Substitutions in a minibinder against a Streptomyces SCP domain-containing protein

The surface that the binder covers is made mostly of loops, together with a short stretch of strand and some helix. It belongs to an SCP domain-containing protein from Streptomyces, and the sequence here may be just one domain of it.

Target sequence: MRGDTVPQKTLLPACAQGRFDERQSFAALAVRTGADWHDTVIKTIQKNPALRQVDRSELRDSLLEVSPAQAMDLAGLISVGSLLYGPRESLRRPDMERDACLRDILESAGSGARFYTNHGHAEDGEAADFLASSFHSNTLVGTTVDVCLIGVSNENVLVLWRFEDG

Starting binder, 73 residues with two helices: QKNRMKLANPLLNLLKILKANVRRLKEEIIRRVPDPPIAEELIKEIRKIFRELHKELFEILKKMIEEERERRR

The two are predicted to dock like this:
């Protein structure tokens, strides 16, 4: 049996490759390493220059829970954008390959995962429309705007993040 | 011509500069305020103020971008 360590990014479904442009986004699946999952998020993002300055207390204070259906919309937004110029209209139309992949990515967070975002429309609760062209975010990074989706279960933490300067 | 079509880019840069300056202000408070609970409380209040300012400026920026797109129809 091999003793190799599997890198955290290789835990995402294979379909995730190429969906998150590293210049404007980040995607990772991490094994949860403690009771406070915010620590796992902070550790996971350290290698990304845009994200490694995220403050732990700001992260905790900026996140609101969303439903799994809302998480699907956020994952789509984070994957293709745009935050600044408005979401691509194609995100409102069914796309079987894309939707299956995004669902697999969200399911990789683990059974019973709960989802959180800094997207400002999360304050609207069930009425939130994360694909609306006008929004705000509880910004966490140094770029002009950013939106994250964090999926948390007992075993894993999924981190999806888009950050844009324009 | 250049003023209207390029206004959003300067506003994007101003927001970026504002965020950088707020980060620097927080770092200066940590360095200069000797009492950690007082420093923490000051940083918390600055974070609240910046969050509201960024929200308002970003909404103005998005509205300007949307208006420019509609004029080009």
């Amino acid at each position: 049996m091999r003793g190799d360590t599997v890198p955290q990014k290789t835990l995402l479904p294979a379909c995730a490759q190429g969906r998150f442009d590293e210049r404007q986004s980040f995607a990772a699946l991490a094994v949860r390493t403690g009771a406070d999952w915010h620590d796992t998020v902070i550790k996971t993002i350290q290698k990304n220059p845009a994200l490694r300055q995220v403050d732990r207390s700001e992260l905790r204070d900026s996140l609101l829970e969303v439903s799994p259906a809302q998480a699907m919309d956020l994952a789509g937004l984070i994957s293709v954008g745009s935050l600044l110029y408005g979401p691509r209209e194609s995100l409102r139309r069914p796309d079987m390959e894309r939707d299956a992949c995004l669902r697999d990515i969200l399911e990789s967070a683990g059974s019973g995962a709960r989802f959180y975002t800094n997207h400002g429309h999360a304050e609207d609760g069930e009425a939130a429309d994360f694909l609306a062209s006008s929004f705000h975010s509880n910004t966490l990074v140094g770029t002009t705007v950013d939106v994250c989706l964090i999926g948390v279960s007992n075993e894993n933490v999924l981190v999806l993040w888009r950050f844009e300067d324009g | 011509q250049k003023n209207r079509m390029k206004l959003a880019n300067p506003l994007l840069n101003l927001l970026k500069i504002l965020k950088a300056n707020v980060r620097r202000l927080k770092e200066e408070i940590i360095r200069r305020v000797p009492d950690p609970p007082i420093a923490e409380e000051l940083i918390k209040e600055i974070r609240k103020i910046f969050r509201e300012l960024h929200k308002e400026l970003f909404e103005i920026l998005k509205k300007m971008i949307e208006e420019e797109r509609e004029r080009r129809r």

All structures and binding effects here are computed, and none is measured. Each step makes substitutions in the parent, the best design so far, and is compared with it. The first parent has no reliably modelled position on the target.

1. Do Lys55Ile and Glu66Leu improve the binder's predicted affinity? No, it holds about steady, and the parent stays. Both trade a charge on the second helix for a hydrophobic side chain. Neither design settles convincingly on the target, so there are no dependable contacts to compare.

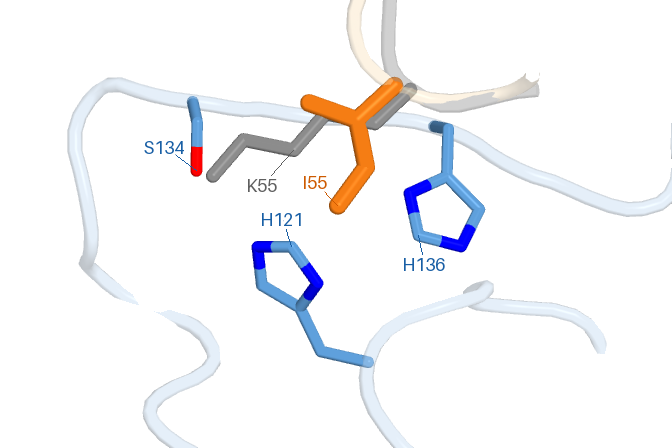
Lys55Ile near target His121, Ser134 and His136, with the old binder laid onto the new pose, the old side chain gray, the new one orange and target residues blue. In every panel, a dashed line is a polar contact in that particular model; a bond that most other predictions lack is treated as absent in the text.

2. In which direction does Lys62Phe shift predicted affinity? Upward, and this becomes the parent. The binder now takes a definite position, with Phe62 of its second helix resting against the target's Leu84, Ser134 and Phe135. An aromatic ring probably suits this largely hydrophobic patch better than a charged lysine, giving the helix an anchor.

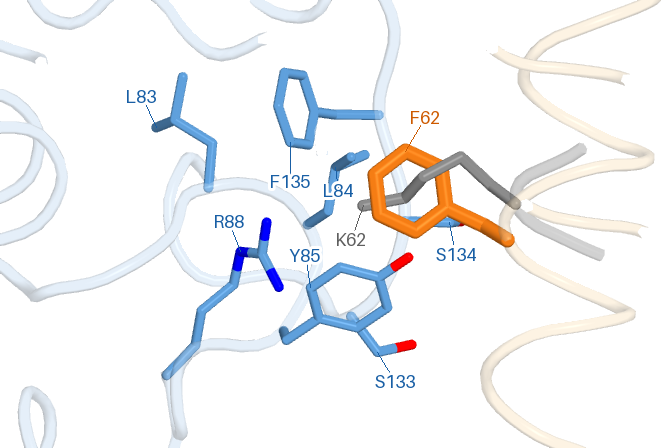
Lys62Phe with target Leu83, Leu84, Tyr85, Arg88, Ser133, Ser134 and Phe135.

3. How does modelled binding shift, if at all, with Phe62Tyr? It shifts downward, so Phe62 stays. The ring gains only a hydroxyl, yet the binder no longer docks reliably. The patch around target Leu84 and Phe135 may lack room, or a hydrogen-bond partner, for that polar tip.

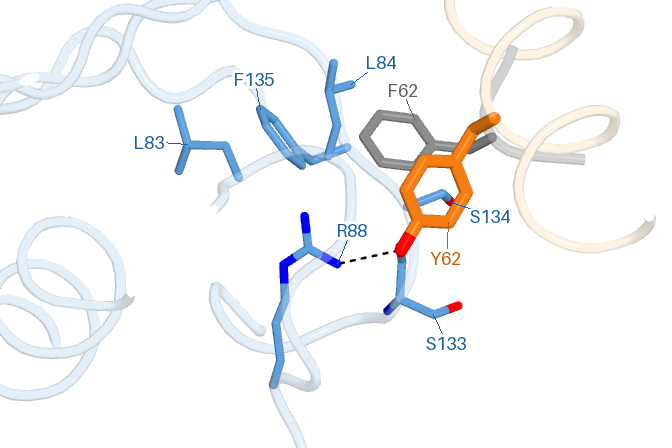
Phe62Tyr with target Leu83, Leu84, Arg88, Ser133, Ser134 and Phe135.

4. Is the Arg23Ala, Lys55Val variant a predicted downgrade from the parent? Yes, and it is set aside. In the parent, binder Arg23 grazes target Gln53 and binder Lys55 lies against target His136. With both shortened, the placement becomes uncertain. Lost reach is a plausible cause, but either substitution could be responsible.

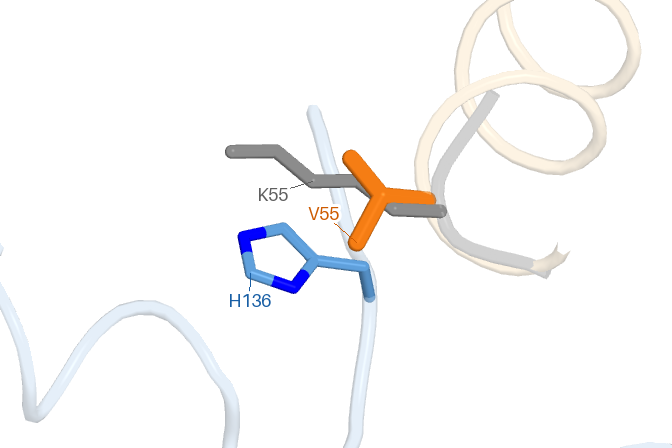
Lys55Val with target His136.

5. What is the verdict on Leu12Ala with Arg47Met? Unfavourable: computed binding goes down, and the parent stays. Binder Leu12 sits against target Thr144 and Gly166, while binder Arg47 forms salt bridges with target Glu58 and Asp61. The variant gives up both hydrophobic bulk and a complementary charge, and has no dependable pose. The two costs cannot be separated.

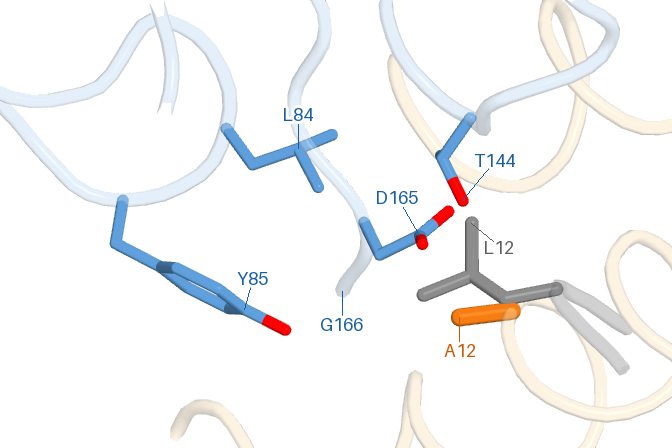
Leu12Ala with target Leu84, Tyr85, Thr144, Asp165 and Gly166.

6. Do Leu15Ile and Arg51Gln improve predicted affinity? Yes, by a large margin, and both are carried forward. Binder Ile15 meets target Thr144, as the leucine does. Binder Arg51 hydrogen-bonds to target Ser62, whereas Gln51 lies against Asn138 and bonds to the Thr139 backbone.

The binder's Arg47 also gives up its salt bridge with target Asp61 for hydrogen bonds to Ser62 and the Thr139 backbone, and binder Phe50 comes to rest on Thr139. A closer fit along this loop may explain the gain, though neither substitution can take the credit alone.

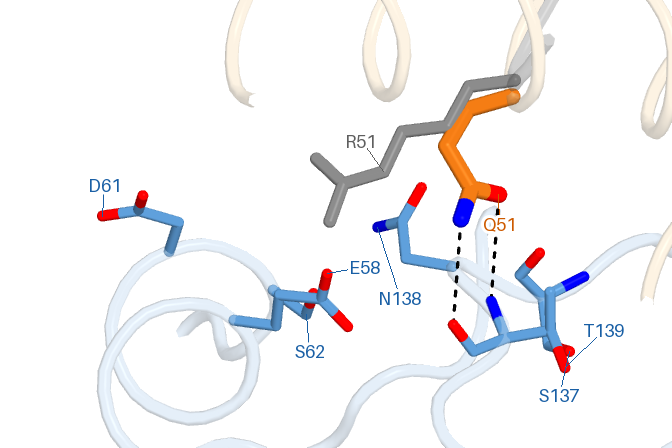
Arg51Gln with target Glu58, Asp61, Ser62, Ser137, Asn138 and Thr139.

7. Which way do Leu7Lys and Arg69Lys move predicted affinity? Neither way to any real extent, so the parent stays. Binder Leu7 touches target Tyr85, and binder Arg69 hydrogen-bonds to that residue's backbone. Neither lysine keeps a stable contact, which suggests that these interactions contribute little.

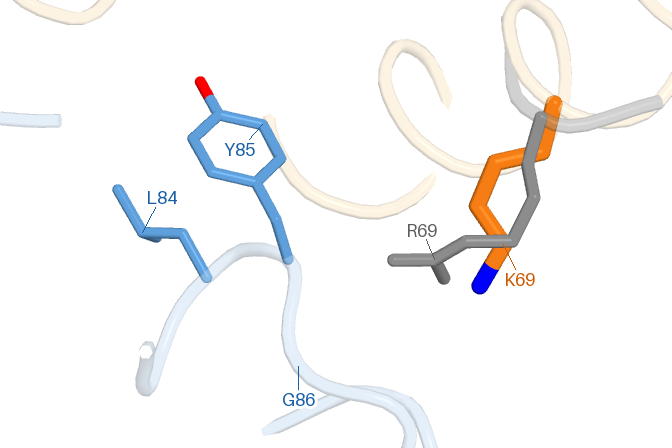
Arg69Lys with target Leu84, Tyr85 and Gly86.

8. How does modelled binding respond to Phe58Met? It shifts upward, giving a new parent. Binder Phe58 touches target His136, Thr144 and Val145. Met58 keeps the contacts with His136 and Val145, while binder His54 gains a hydrogen bond to the Thr144 backbone. The slimmer, flexible side chain may let the helix settle more comfortably against the strand.

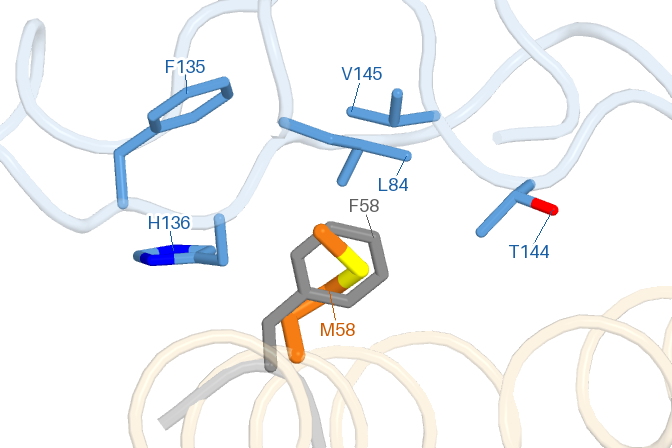
Phe58Met with target Leu84, Phe135, His136, Thr144 and Val145.

9. Should Lys44Asn with Arg69Tyr count as a predicted downgrade? No, it is essentially a sideways move, and is not kept. Binder position 44 loses a faint contact with target Asp61, and Tyr69 only brushes target Tyr85, without the arginine's backbone hydrogen bond. The binder's Asn3 and Arg4 gain hydrogen bonds to the target backbone at Gly81 and Tyr85, while its Lys19 stops resting on target Thr143. These changes may roughly cancel.

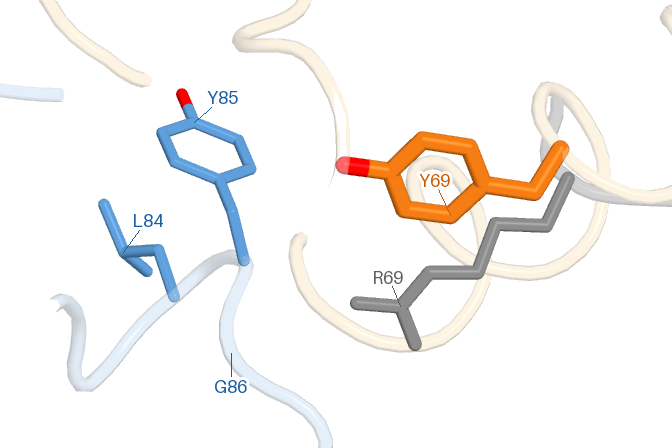
Arg69Tyr with target Leu84, Tyr85 and Gly86.

10. What verdict do Lys2Pro and Lys6Arg earn? Neutral: computed binding is flat, and the parent stays. Binder position 2 has no lasting target contact as either residue, and Arg6 loses the lysine's contact with target Gly166. The start of the first helix seems to bear little of the load.

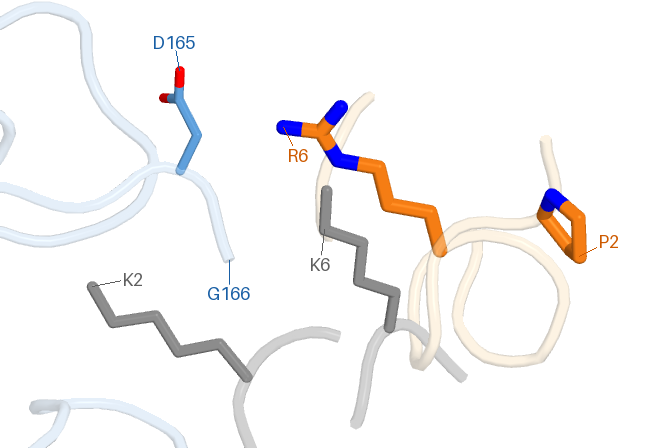
Lys2Pro and Lys6Arg near target Asp165 and Gly166, with the old binder laid onto the new pose.

11. Do Leu12Trp and Phe62Met raise predicted affinity? No, it drops sharply, and both are discarded. Binder Trp12 reaches beyond the leucine's partners, target Thr144 and Gly166, to Leu84, Tyr85, Val145, Glu164 and Asp165, adding hydrogen bonds too. Binder Met62 keeps target Leu84 and Phe135 but loses Ser134. The bulky tryptophan may crowd the site, or the ring at 62 may be missed. Either way, a broader set of contacts need not mean a better design.

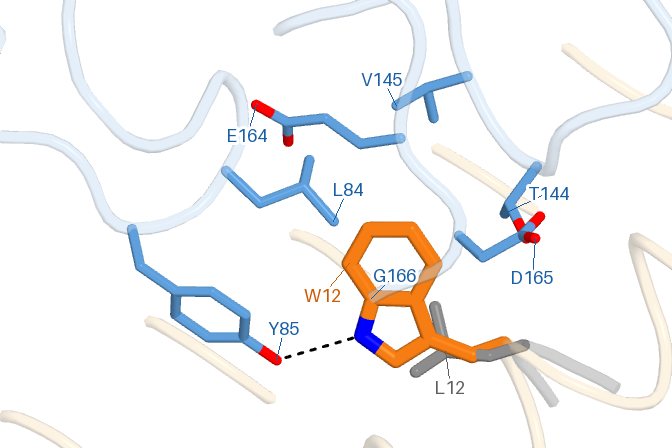
Leu12Trp with target Leu84, Tyr85, Thr144, Val145, Glu164, Asp165 and Gly166.

12. In which direction do Val22Tyr and Ile30Arg take predicted affinity? Upward, and both join the parent. Neither original side chain, on the first helix, holds any contact with the target. Now binder Tyr22 lies against target Glu58 and hydrogen-bonds to it, and binder Arg30 forms a salt bridge with target Asp55. The binder's Lys26 and Lys44 also gain salt bridges, with target Asp55 and Asp61 respectively, although its Met58 leaves target His136. Longer polar and basic side chains appear to suit this acidic patch, but their separate shares are unknown.

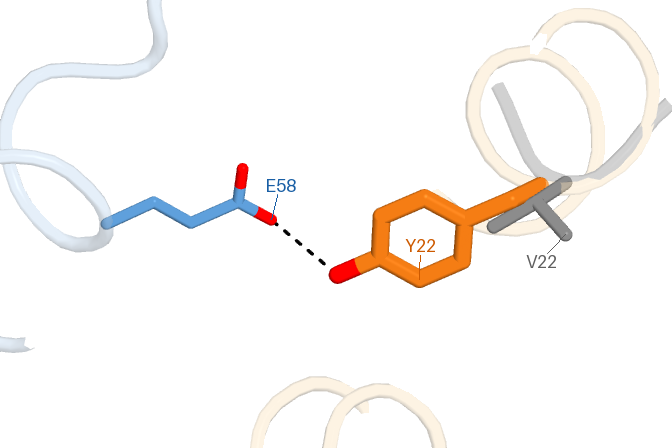
Val22Tyr with target Glu58.

13. Does modelled binding shift with the reversal Gln51Arg? Not appreciably, so Gln51 stays. The glutamine hydrogen-bonds to target Asn138 and the backbone of Ser137 and Thr139. The arginine still touches Asn138 but bonds to target Ser62 and the Asp61 backbone. Binder Arg47 loses its bonds to Ser62 and Thr139 and replaces binder Lys44 as the salt-bridge partner of Asp61. Either network seems to serve, hinting that Ile15 matters in step 6, although the parent has since changed.

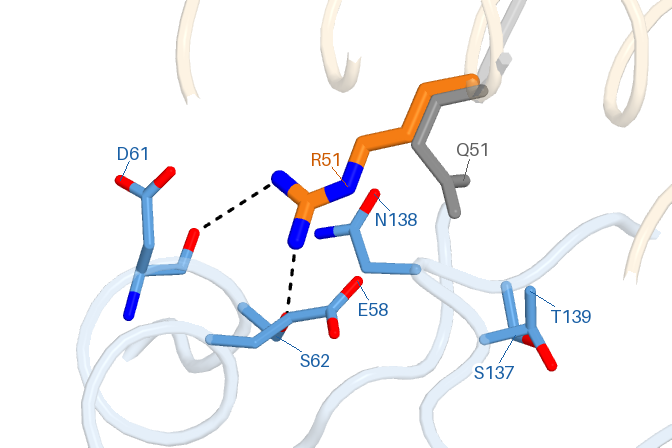
Gln51Arg with target Glu58, Asp61, Ser62, Ser137, Asn138 and Thr139.

14. Is Arg30Lys with Ile65Phe a predicted downgrade? Yes, and the parent stays. Binder Lys30 hardly reaches target Asp55, losing the arginine's salt bridge, and the bridges from binder Lys26 to Asp55 and Lys44 to target Asp61 also go. So does binder Gln51's bond to the target's Ser137 backbone. Binder Phe65 meets target Leu84 and Tyr85, as the isoleucine does. Weaker charge pairing is a plausible cause, but the larger ring could also displace the helix.

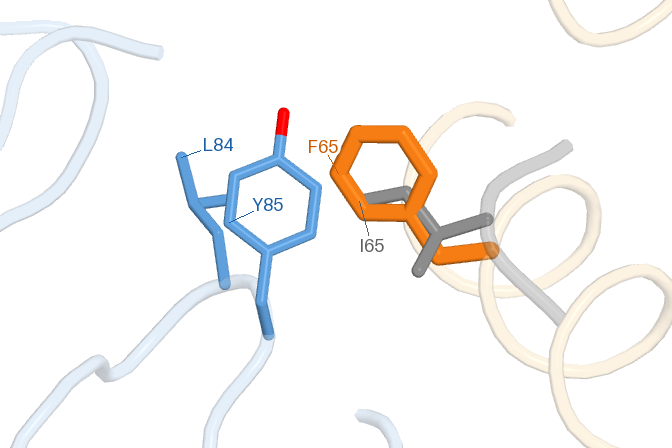
Ile65Phe with target Leu84 and Tyr85.

15. What is the verdict on Lys16Arg? Neutral: computed binding is about level, and Lys16 stays. Binder Arg16 still lies against target Asp165 but lacks the lysine's salt bridge. That particular bridge seems dispensable, at least while a positive charge remains nearby.

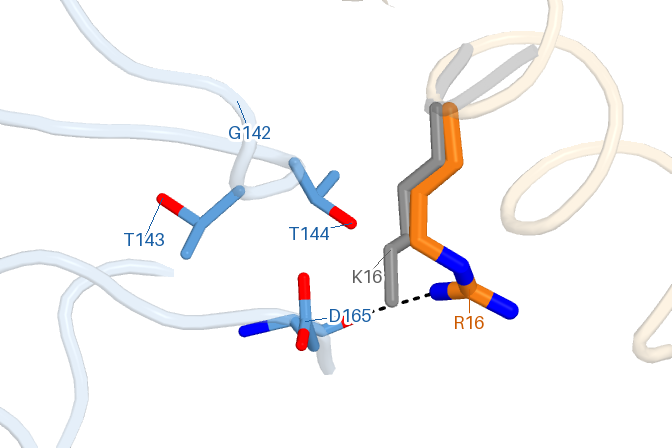
Lys16Arg with target Gly142, Thr143, Thr144 and Asp165.

16. Does Arg69Lys on its own improve predicted affinity? No, it is steady, and Arg69 stays. The arginine's hydrogen bond to the target's Tyr85 backbone gives way to glancing contacts with Leu84, Tyr85 and Gly86. As in steps 7 and 9, that bond appears optional.

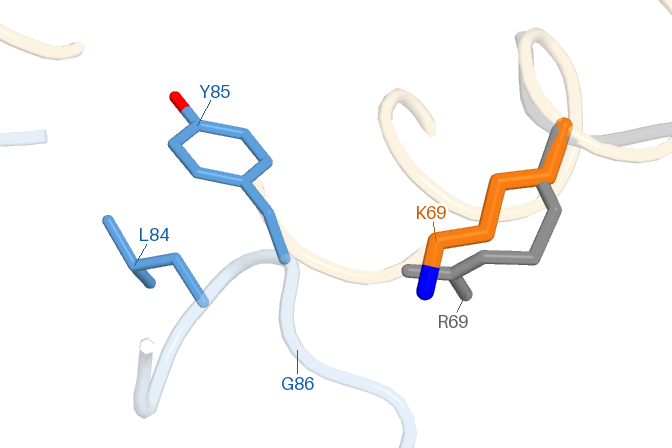
Arg69Lys with target Leu84, Tyr85 and Gly86.

17. Which way do Lys16Glu and Phe62Val shift predicted affinity? Downward, so neither is kept. Binder Glu16 loses contact with target Asp165, which its negative charge probably repels. Binder Val62 touches target Ser134 and Phe135 but falls short of Leu84, and the bridge from binder Lys44 to target Asp61 disappears. The reversed charge, the smaller side chain or both may be responsible.

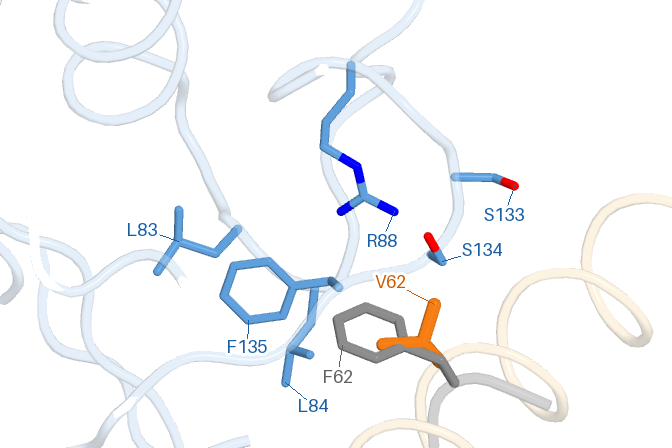
Phe62Val with target Leu83, Leu84, Arg88, Ser133, Ser134 and Phe135.

18. How does modelled binding change with Ile15His and Lys55Tyr? It falls, and the parent stays. Binder His15 still meets target Thr144. Binder Tyr55 keeps the lysine's contact with target His136 and adds a hydrogen bond to Asn138, while binder Met58 regains His136. These contacts do not explain the drop. A polar ring may fit position 15 poorly, but neither substitution is tested alone.

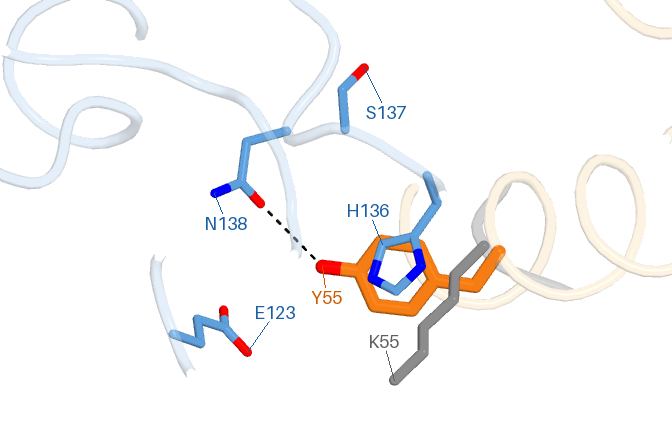
Lys55Tyr with target Glu123, His136, Ser137 and Asn138.

The best design overall comes from step 12 and carries Leu15Ile, Val22Tyr, Ile30Arg, Arg51Gln, Phe58Met and Lys62Phe. It is predicted to bind far better than the start, with a confidently modelled interface.

Final sequence: QKNRMKLANPLLNLIKILKANYRRLKEEIRRRVPDPPIAEELIKEIRKIFQELHKELMEILFKMIEEERERRR

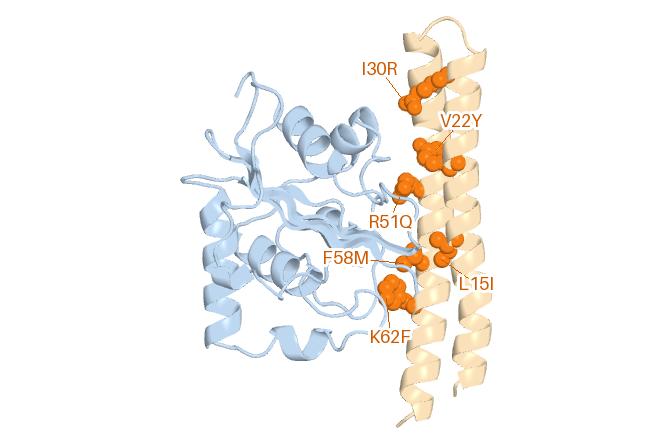
The whole final complex, with the target pale blue, the binder pale orange and side chains that differ from the start as orange spheres.

What does this target want from a binder? The predictions favor hydrophobic side chains of well-matched size. The clearest cases, each tested alone, are binder Phe62 against target Leu84, Ser134 and Phe135, and flexible Met58 against target Val145. The favored design also places binder Leu12 and Ile15 on target Thr144, and binder Ile65 on target Leu84 and Tyr85.

Facing the target's acidic Asp55, Glu58 and Asp61, the predictions favor hydrogen-bond donors and long basic side chains, supplied by binder Tyr22, Lys26, Arg30, Lys44 and Arg47. Along the target loop from Ser137 to Thr139, binder Phe50 and His54 provide packing, and position 51 accepts glutamine or arginine. Binder position 16 accepts lysine or arginine, and positions 2, 6, 7 and 69 tolerate the changes tried.

The predictions argue against lysine or tyrosine at binder position 62, and against phenylalanine at 58. The other warnings are less certain because they come from paired substitutions: methionine or valine at 62, alanine or tryptophan at 12, histidine at 15, glutamate at 16, alanine at 23, lysine at 30, methionine at 47, valine or tyrosine at 55, and phenylalanine at 65.